Interface changes in a minibinder designed against a 2OG-Fe(II) oxygenase family protein

The target is a 2OG-Fe(II) oxygenase family protein from Corynebacterium belfantii. The site combines a largely hydrophobic helical surface with the edge of a β-sheet and nearby loops. All structures and effects described here are model predictions, untested by experiment.

Target sequence: MTQITTWSEERWALRSDNSVALVDKQEFEATPASLRFSYSDSLRAGVEPALAVRDLLSGIRSRDVADAFSHAYGSKIEYKSSDVARYRYGHYLRRHADTFADRVFGVLTFLSPDWSHSHGGELVVEAPDGSVDCIAPEPGALAMLPIQPGFQHLVSRIRTSDWVRFSVASHFSKGESDFSKADAGEII

Starting binder, 63 residues: MDDDDDDDDGPNFVFYLRPREPIDPDDPDFPDRIFALIRELLRARRRRRRSGRRRRLVRLYVD

Modelled complex:
């Protein structure tokens, strides 16, 4: 348990258009909520995640996993990146779309024990037809999200100070026969 | 009939797989348990594509 909680830094982030800026907490709290989201990301700034998370990432990046997805999709699928995220009390990820030209889907793994509805941190997915699915971040659960036009998602606010949301979001893309547009950013 | 107007942009199902018992992230088997879920996801995805179902979210509980 403590291995996941060895993360050292909190990040306060503002999102506008296609950019993410790290700010201090005072500036974050002074900015309208529609521009705010925050979480910790241990894969930036040189902080290593716990051993179990490192083993998970090593396996997710493996050729065996990419080959399995490629077989299921009928085309070459490649691992692109992972975000290892921590949400504490008051943190959230505002509604957005991950529309990148070469991305096909994301795979999310939820790592936090003892989740209950009072904690918040639900993954809310909005489909193009307006339907909404609410996915509880239960420990060890896995979600796969398509990255396609018209899908949007958010992470609801963490509502208690005695629970911390940990997750790994891994993104996969088609392998190219042609050059694709470069990624602008990687956020879930 | 096979021509369904609910044709979307291809396979766009949201999958949620939950182990019947919560998986402790400190368990040495945690990565292998997650990879087992990925295998079940791919198996379930193949079944959904063949059936032509309209529902976007598929929930599975895995031993």
């Amino acid at each position: 348990m403590t291995q996941i909680t060895t993360w050292s830094e909190e990040r306060w982030a503002l999102r506008s258009d296609n950019s993410v800026a790290l700010v201090d907490k005072q500036e974050f709290e002074a900015t309208p909520a529609s521009l705010r989201f925050s979480y910790s990301d241990s894969l930036r700034a040189g902080v290593e995640p716990a051993l179990a998370v490192r083993d998970l990432l090593s396996g997710i990046r493996s050729r065996d996993v990419a080959d399995a997805f490629s077989h299921a999709y009928g085309s070459k699928i490649e691992y692109k990146s992972s975000d290892v995220a921590r949400y504490r009390y008051g943190h959230y990820l505002r509604r957005h779309a991950d529309t990148f030209a070469d991305r096909v889907f994301g795979v999310l793994t939820f790592l936090s024990p003892d989740w209950s509805h009072s904690h918040g941190g639900e993954l809310v997915v909005e489909a193009p037809d307006g339907s909404v699915d609410c996915i509880a971040p239960e420990p060890g659960a896995l979600a796969m999200l398509p990255i396609q036009p018209g899908f949007q998602h958010l992470v609801s606010r963490i509502r208690t100070s005695d629970w911390v949301r940990f997750s790994v979001a891994s993104h996969f893309s088609k392998g190219e026969s042609d050059f694709s547009k470069a990624d602008a950013g990687e956020i879930i | 009939m096979d021509d369904d107007d609910d044709d979307d942009d291809g396979p766009n199902f949201v999958f949620y797989l939950r182990p019947r018992e919560p998986i402790d992230p400190d368990d040495p088997d945690f990565p292998d348990r997650i990879f087992a879920l990925i295998r079940e996801l791919l198996r379930a995805r193949r079944r959904r594509r063949r059936s032509g179902r309209r529902r976007r979210l598929v929930r599975l509980y895995v031993d």

The binder's first strand pairs with target L142 and M144, its helix lies across target L56, I60 and F69, and its second strand runs near target D133. Each variant is built on and compared with the incumbent, the best design so far.

Introduced into the starting design, D26N, F35D and I38F produce a predicted loss in binding. Originally, the binder's loop residue D26 hydrogen-bonds to target M1, while in the helix F35 rests on target L56, G59 and I60, and I38 on target F69 and L142. The variant has no reliable bound structure. A carboxylate on a hydrophobic patch or a crowded ring could be responsible, but neither is isolated.

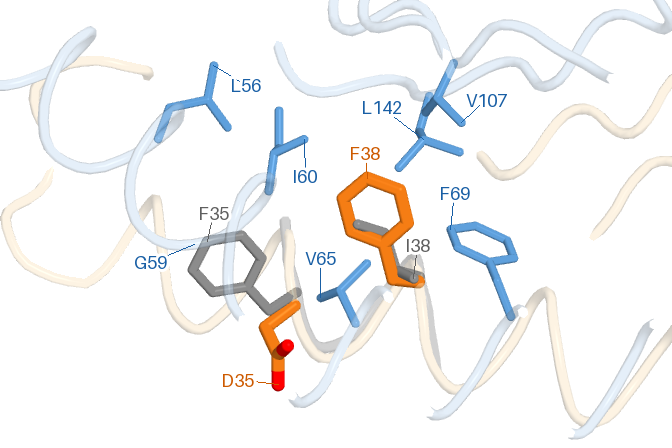
I38F and F35D near target L56, I60, F69 and L142, with old side chains gray, new ones orange and target residues blue. Throughout, dashed lines are the polar contacts of just the one model drawn; some don't hold up in repeat predictions, and the text doesn't count them.

The predicted consequence of I34L is weakened binding. Binder I34 sits in the helix against target L56, T109 and G140, and with leucine the binder cannot be placed with confidence. Since only the branching differs, shape probably matters here as well as hydrophobicity.

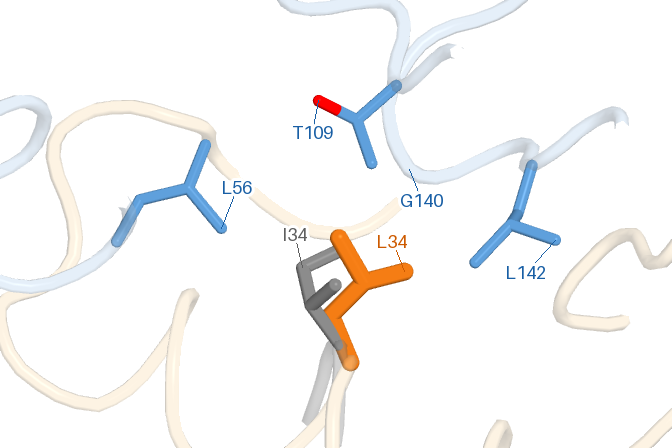
I34L near target L56, T109, G140 and L142.

Computed against the incumbent, L17R with L57I is negative for binding. Binder L17 pairs its backbone with target L142, and binder L57, in the second strand, touches target D133. The new binding mode is uncertain. A charge in the pairing strand may be disruptive, although the isoleucine could also contribute.

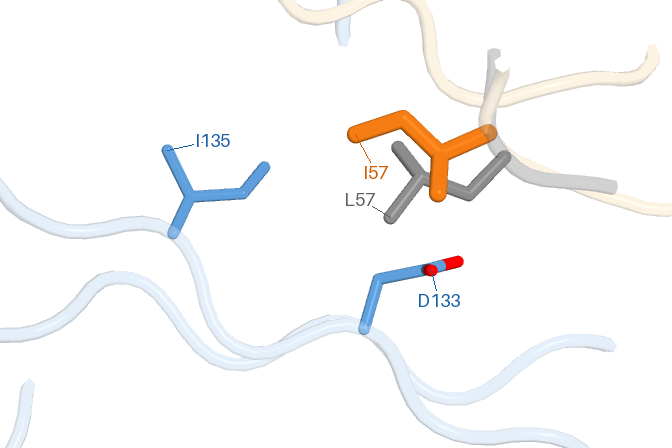
L57I near target D133 and I135.

The predicted grip of the L57F variant tightens greatly. Where leucine reaches only target D133, phenylalanine also covers target V125, A127, S131 and V132. The broad ring plausibly buries more of this sheet surface. L57F is carried forward.

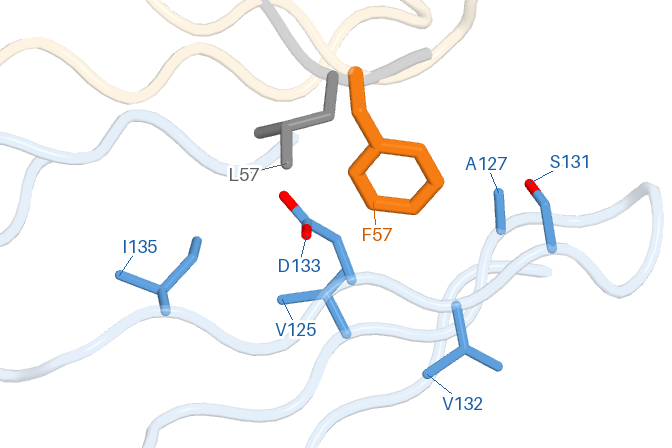
L57F near target V125, A127, S131, V132 and D133.

Introducing R45Y is expected to leave binding intact. In the binder helix, R45 hydrogen-bonds to the backbone of target A72 and leans on target Y73. Tyrosine instead packs against A72, apparently an even trade, and the incumbent stands.

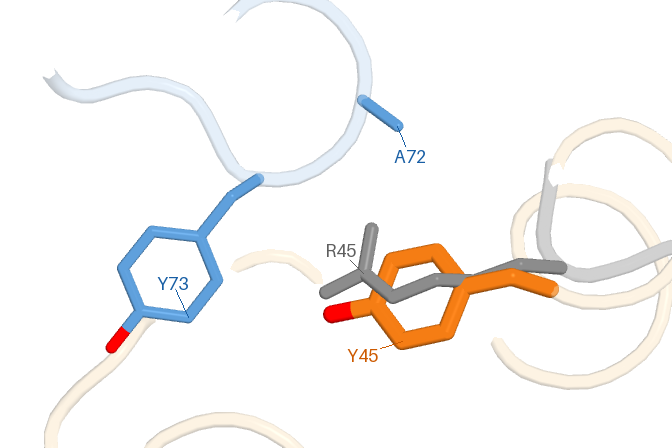
R45Y near target A72 and Y73.

F15L, I34E and F35M together likely make a much looser binder than the incumbent. In the first strand, binder L15 keeps the backbone bond to target M144 but loses the ring's packing on it. Binder M35 no longer reaches target L56, and binder E34 brings a charge against target L56, T109 and G140. Burying that charge is probably costly, though its share is unknown.

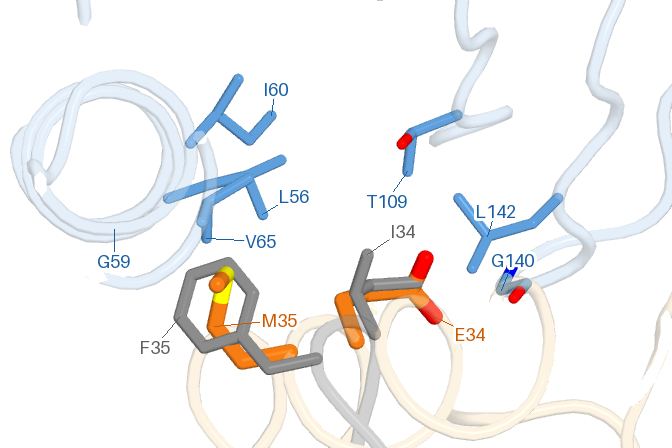
I34E and F35M near target L56, G59, I60, T109 and G140.

Introduced into the incumbent, Y16R and R45Y produce a predicted loss in binding. In the first strand, binder Y16 lies on target I135 and A141 and hydrogen-bonds to the backbone of target A136. Arginine keeps I135 but trades the other two for a salt bridge to target D133 and a bond to the backbone of target C134. Binder Y45 again touches target A72. Because R45Y alone is neutral, Y16R is the likelier cause.

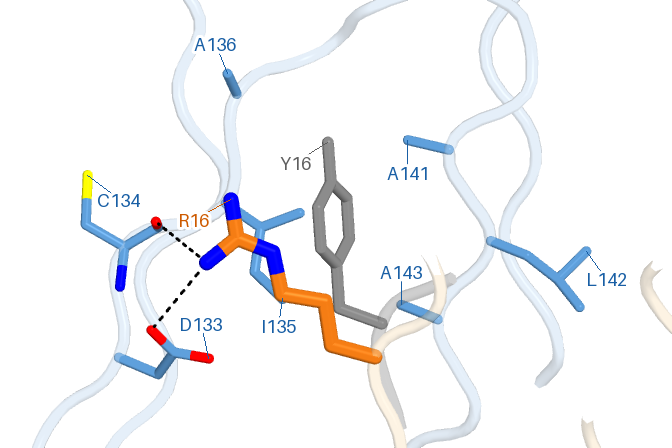
Y16R near target D133, C134, I135, A136 and A141.

The modelled consequence of R45K is weakened binding. Like arginine, lysine hydrogen-bonds to the backbone of target A72 and touches target Y73, so the contacts do not explain the loss. Keeping the positive charge appears insufficient.

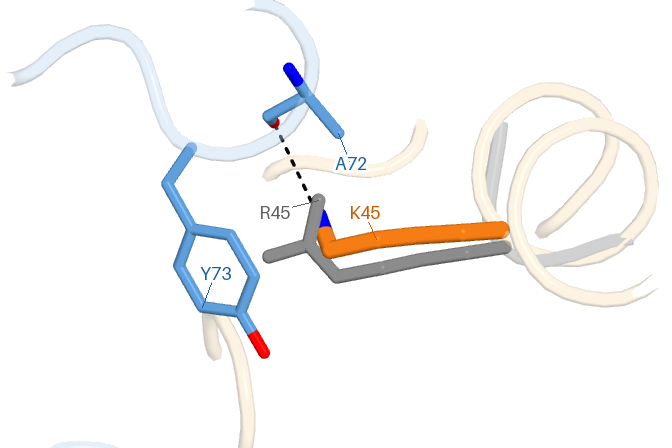
R45K near target A72 and Y73.

Computed against the incumbent, the combination of D6L, D24T and R45Y is positive for binding. Neither of these binder loop aspartates has a steady target contact. Their replacements do more: L6 grazes target Y73, and T24 rests on target M1 and P113. Binder Y45 gives up arginine's hydrogen bond but now spans target A72, Y73 and M144. Since R45Y alone is neutral, the gain probably involves the loop changes, separately or together with it. All three are carried forward.

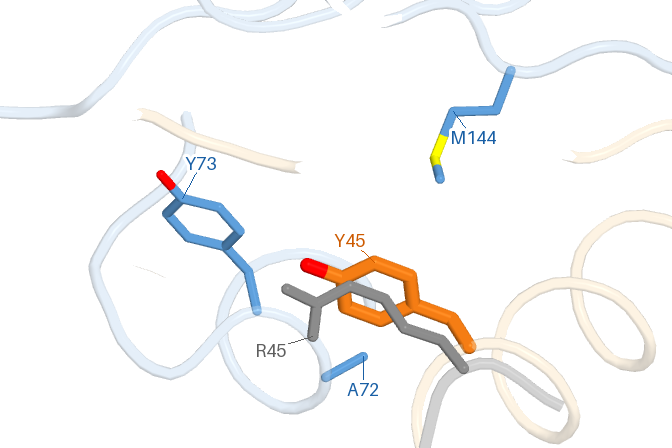
R45Y near target A72, Y73 and M144.

The predicted grip of the R49Q variant neither tightens nor loosens. Binder R49, further along the helix, hydrogen-bonds to the backbone of target A72 and Y73, whereas glutamine makes no lasting contact. These peripheral bonds seem to add little. The incumbent stands.

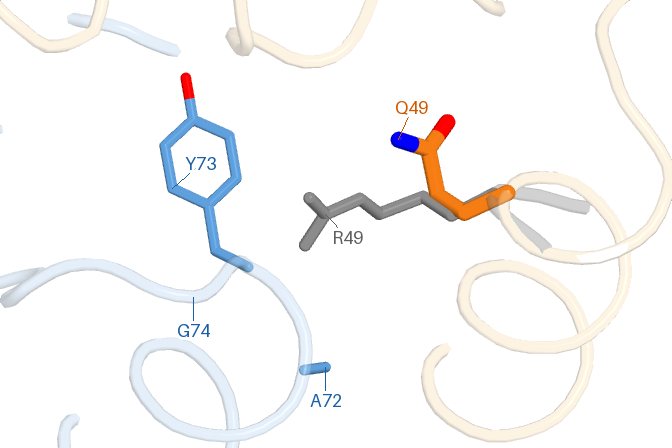
R49Q near target A72, Y73 and G74.

Introducing N12L, F15H and F35H is predicted to lower binding sharply. The binder's loop position 12 only brushes target P146 and F151 before the change, and adds a faint contact with target Q148 after it. Binder H15 still pairs with and touches target M144, while binder H35 stays on target L56 and G59 and adds a hydrogen bond to the L56 backbone. With these contacts preserved, the loss may reflect polar rings replacing phenylalanines on hydrophobic surfaces.

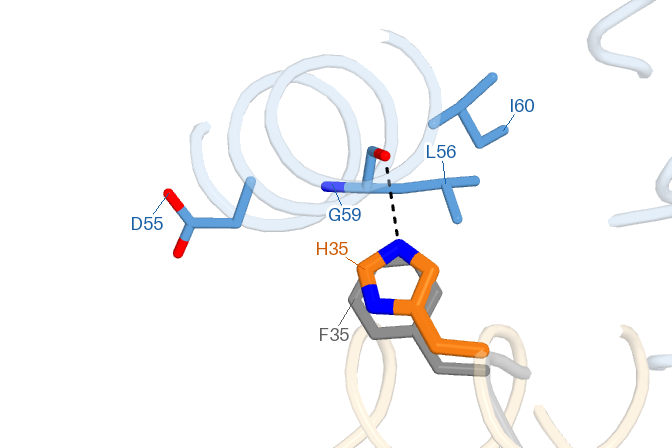
F35H near target D55, L56, G59 and I60.

D9A, N12L and R18G likely make the binder neither tighter nor looser. The binder's loop position 9 trades a backbone bond to target Q148 for packing on target Y73, and L12 remains marginal. In the first strand, G18 forfeits arginine's salt bridge to target E138, but binder Y16 and Y61 gain hydrogen bonds to E138, which may compensate. The incumbent stands, and the result points toward the histidines, rather than N12L, in the preceding loss.

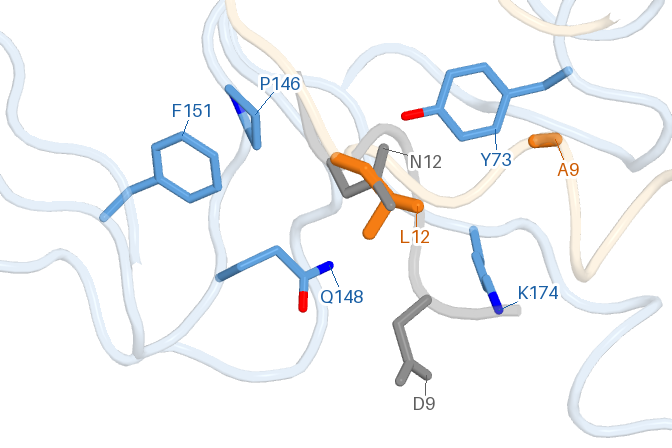
N12L and D9A near target Y73, P146, Q148 and F151.

Introduced into the incumbent, R46Q produces no net change in predicted binding. Both side chains at this binder helix position rest against target A72, suggesting that the charge is dispensable. The change is not retained.

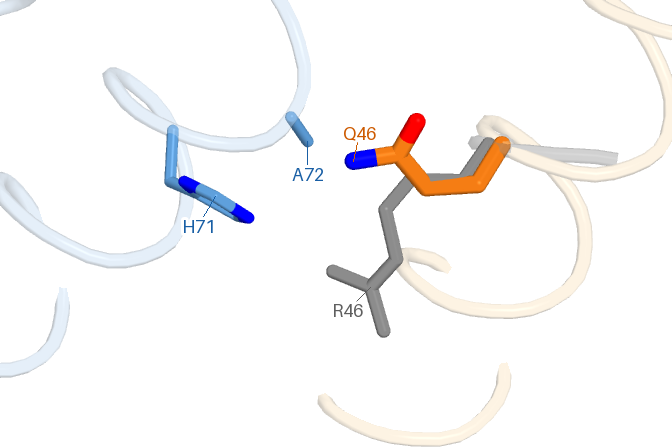
R46Q near target H71 and A72.

The predicted consequence of L6K, Y45W and F57K is preserved binding. Binder K6 loses the faint contact with target Y73, and binder K57 keeps only target A127 from the phenylalanine's footprint. Binder W45 adds target F69 and F105 to the tyrosine's contacts. Wider packing by the indole may offset the loss at position 57, but the effects are not separated. The incumbent stands.

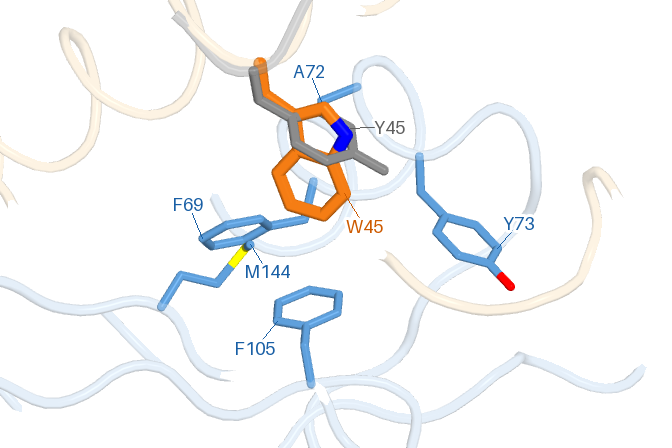
Y45W near target F69, A72, Y73, F105 and M144.

Computed against the incumbent, I23F with R59V is positive for binding. In the binder loop, F23 keeps isoleucine's backbone bonds to target P139 and G140 and its packing on G140. In the second strand, V59 loses arginine's salt bridge to target D133 and its bond to the backbone of target C134. These contacts do not explain the gain, which may be indirect: binder Y16 gains contacts with target A136 and E138, and binder F35 with target I60. Both changes are carried forward.

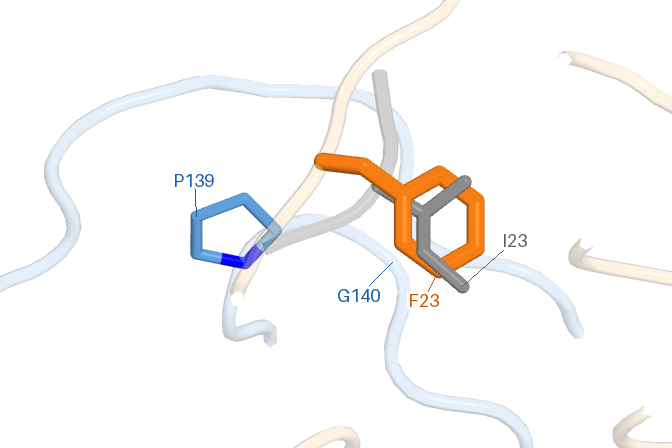
I23F near target P139 and G140.

This variant is the best overall, carrying D6L, I23F, D24T, R45Y, L57F and R59V. Its interface is confidently modelled, and its predicted binding far exceeds that of the starting design.

Final sequence: MDDDDLDDDGPNFVFYLRPREPFTPDDPDFPDRIFALIRELLRAYRRRRRSGRRRRFVVLYVD

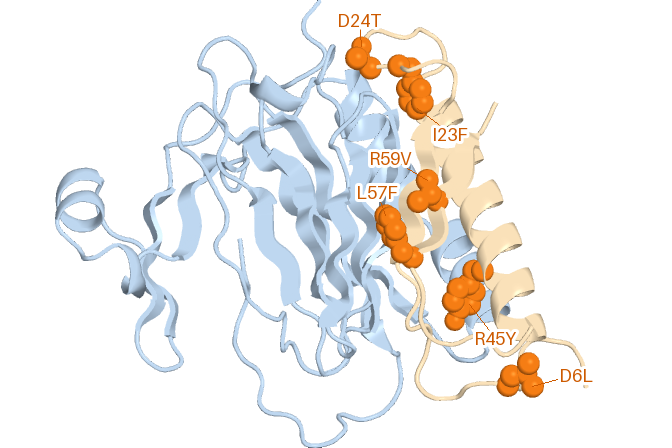
The final complex, with the target pale blue, the binder pale orange and side chains that differ from the start as orange spheres.

The predictions favor a binder that pairs its backbone with target L142 and M144 through positions 15 and 17, with phenylalanine at 15 and tyrosine at 16 over target I135. They favor a hydrophobic helix face, with I34, F35 and I38 covering target L56, I60 and F69. Phenylalanine at binder position 57, on the sheet around target D133, gives the clearest single gain, although lysine is tolerated alongside W45 and K6. Binder position 45 accepts arginine or an aromatic ring near target A72 and Y73. L6 with T24, and F23 with V59, are supported only in combination, while the binder's arginines at 18, 46, 49 and 59 appear replaceable.

The predictions disfavor I34L and R45K individually. With less certainty, because these changes come in groups, they also argue against arginine at binder positions 16 and 17, acidic residues at 34 and 35, a ring at 38, and replacing the phenylalanines at 15 and 35.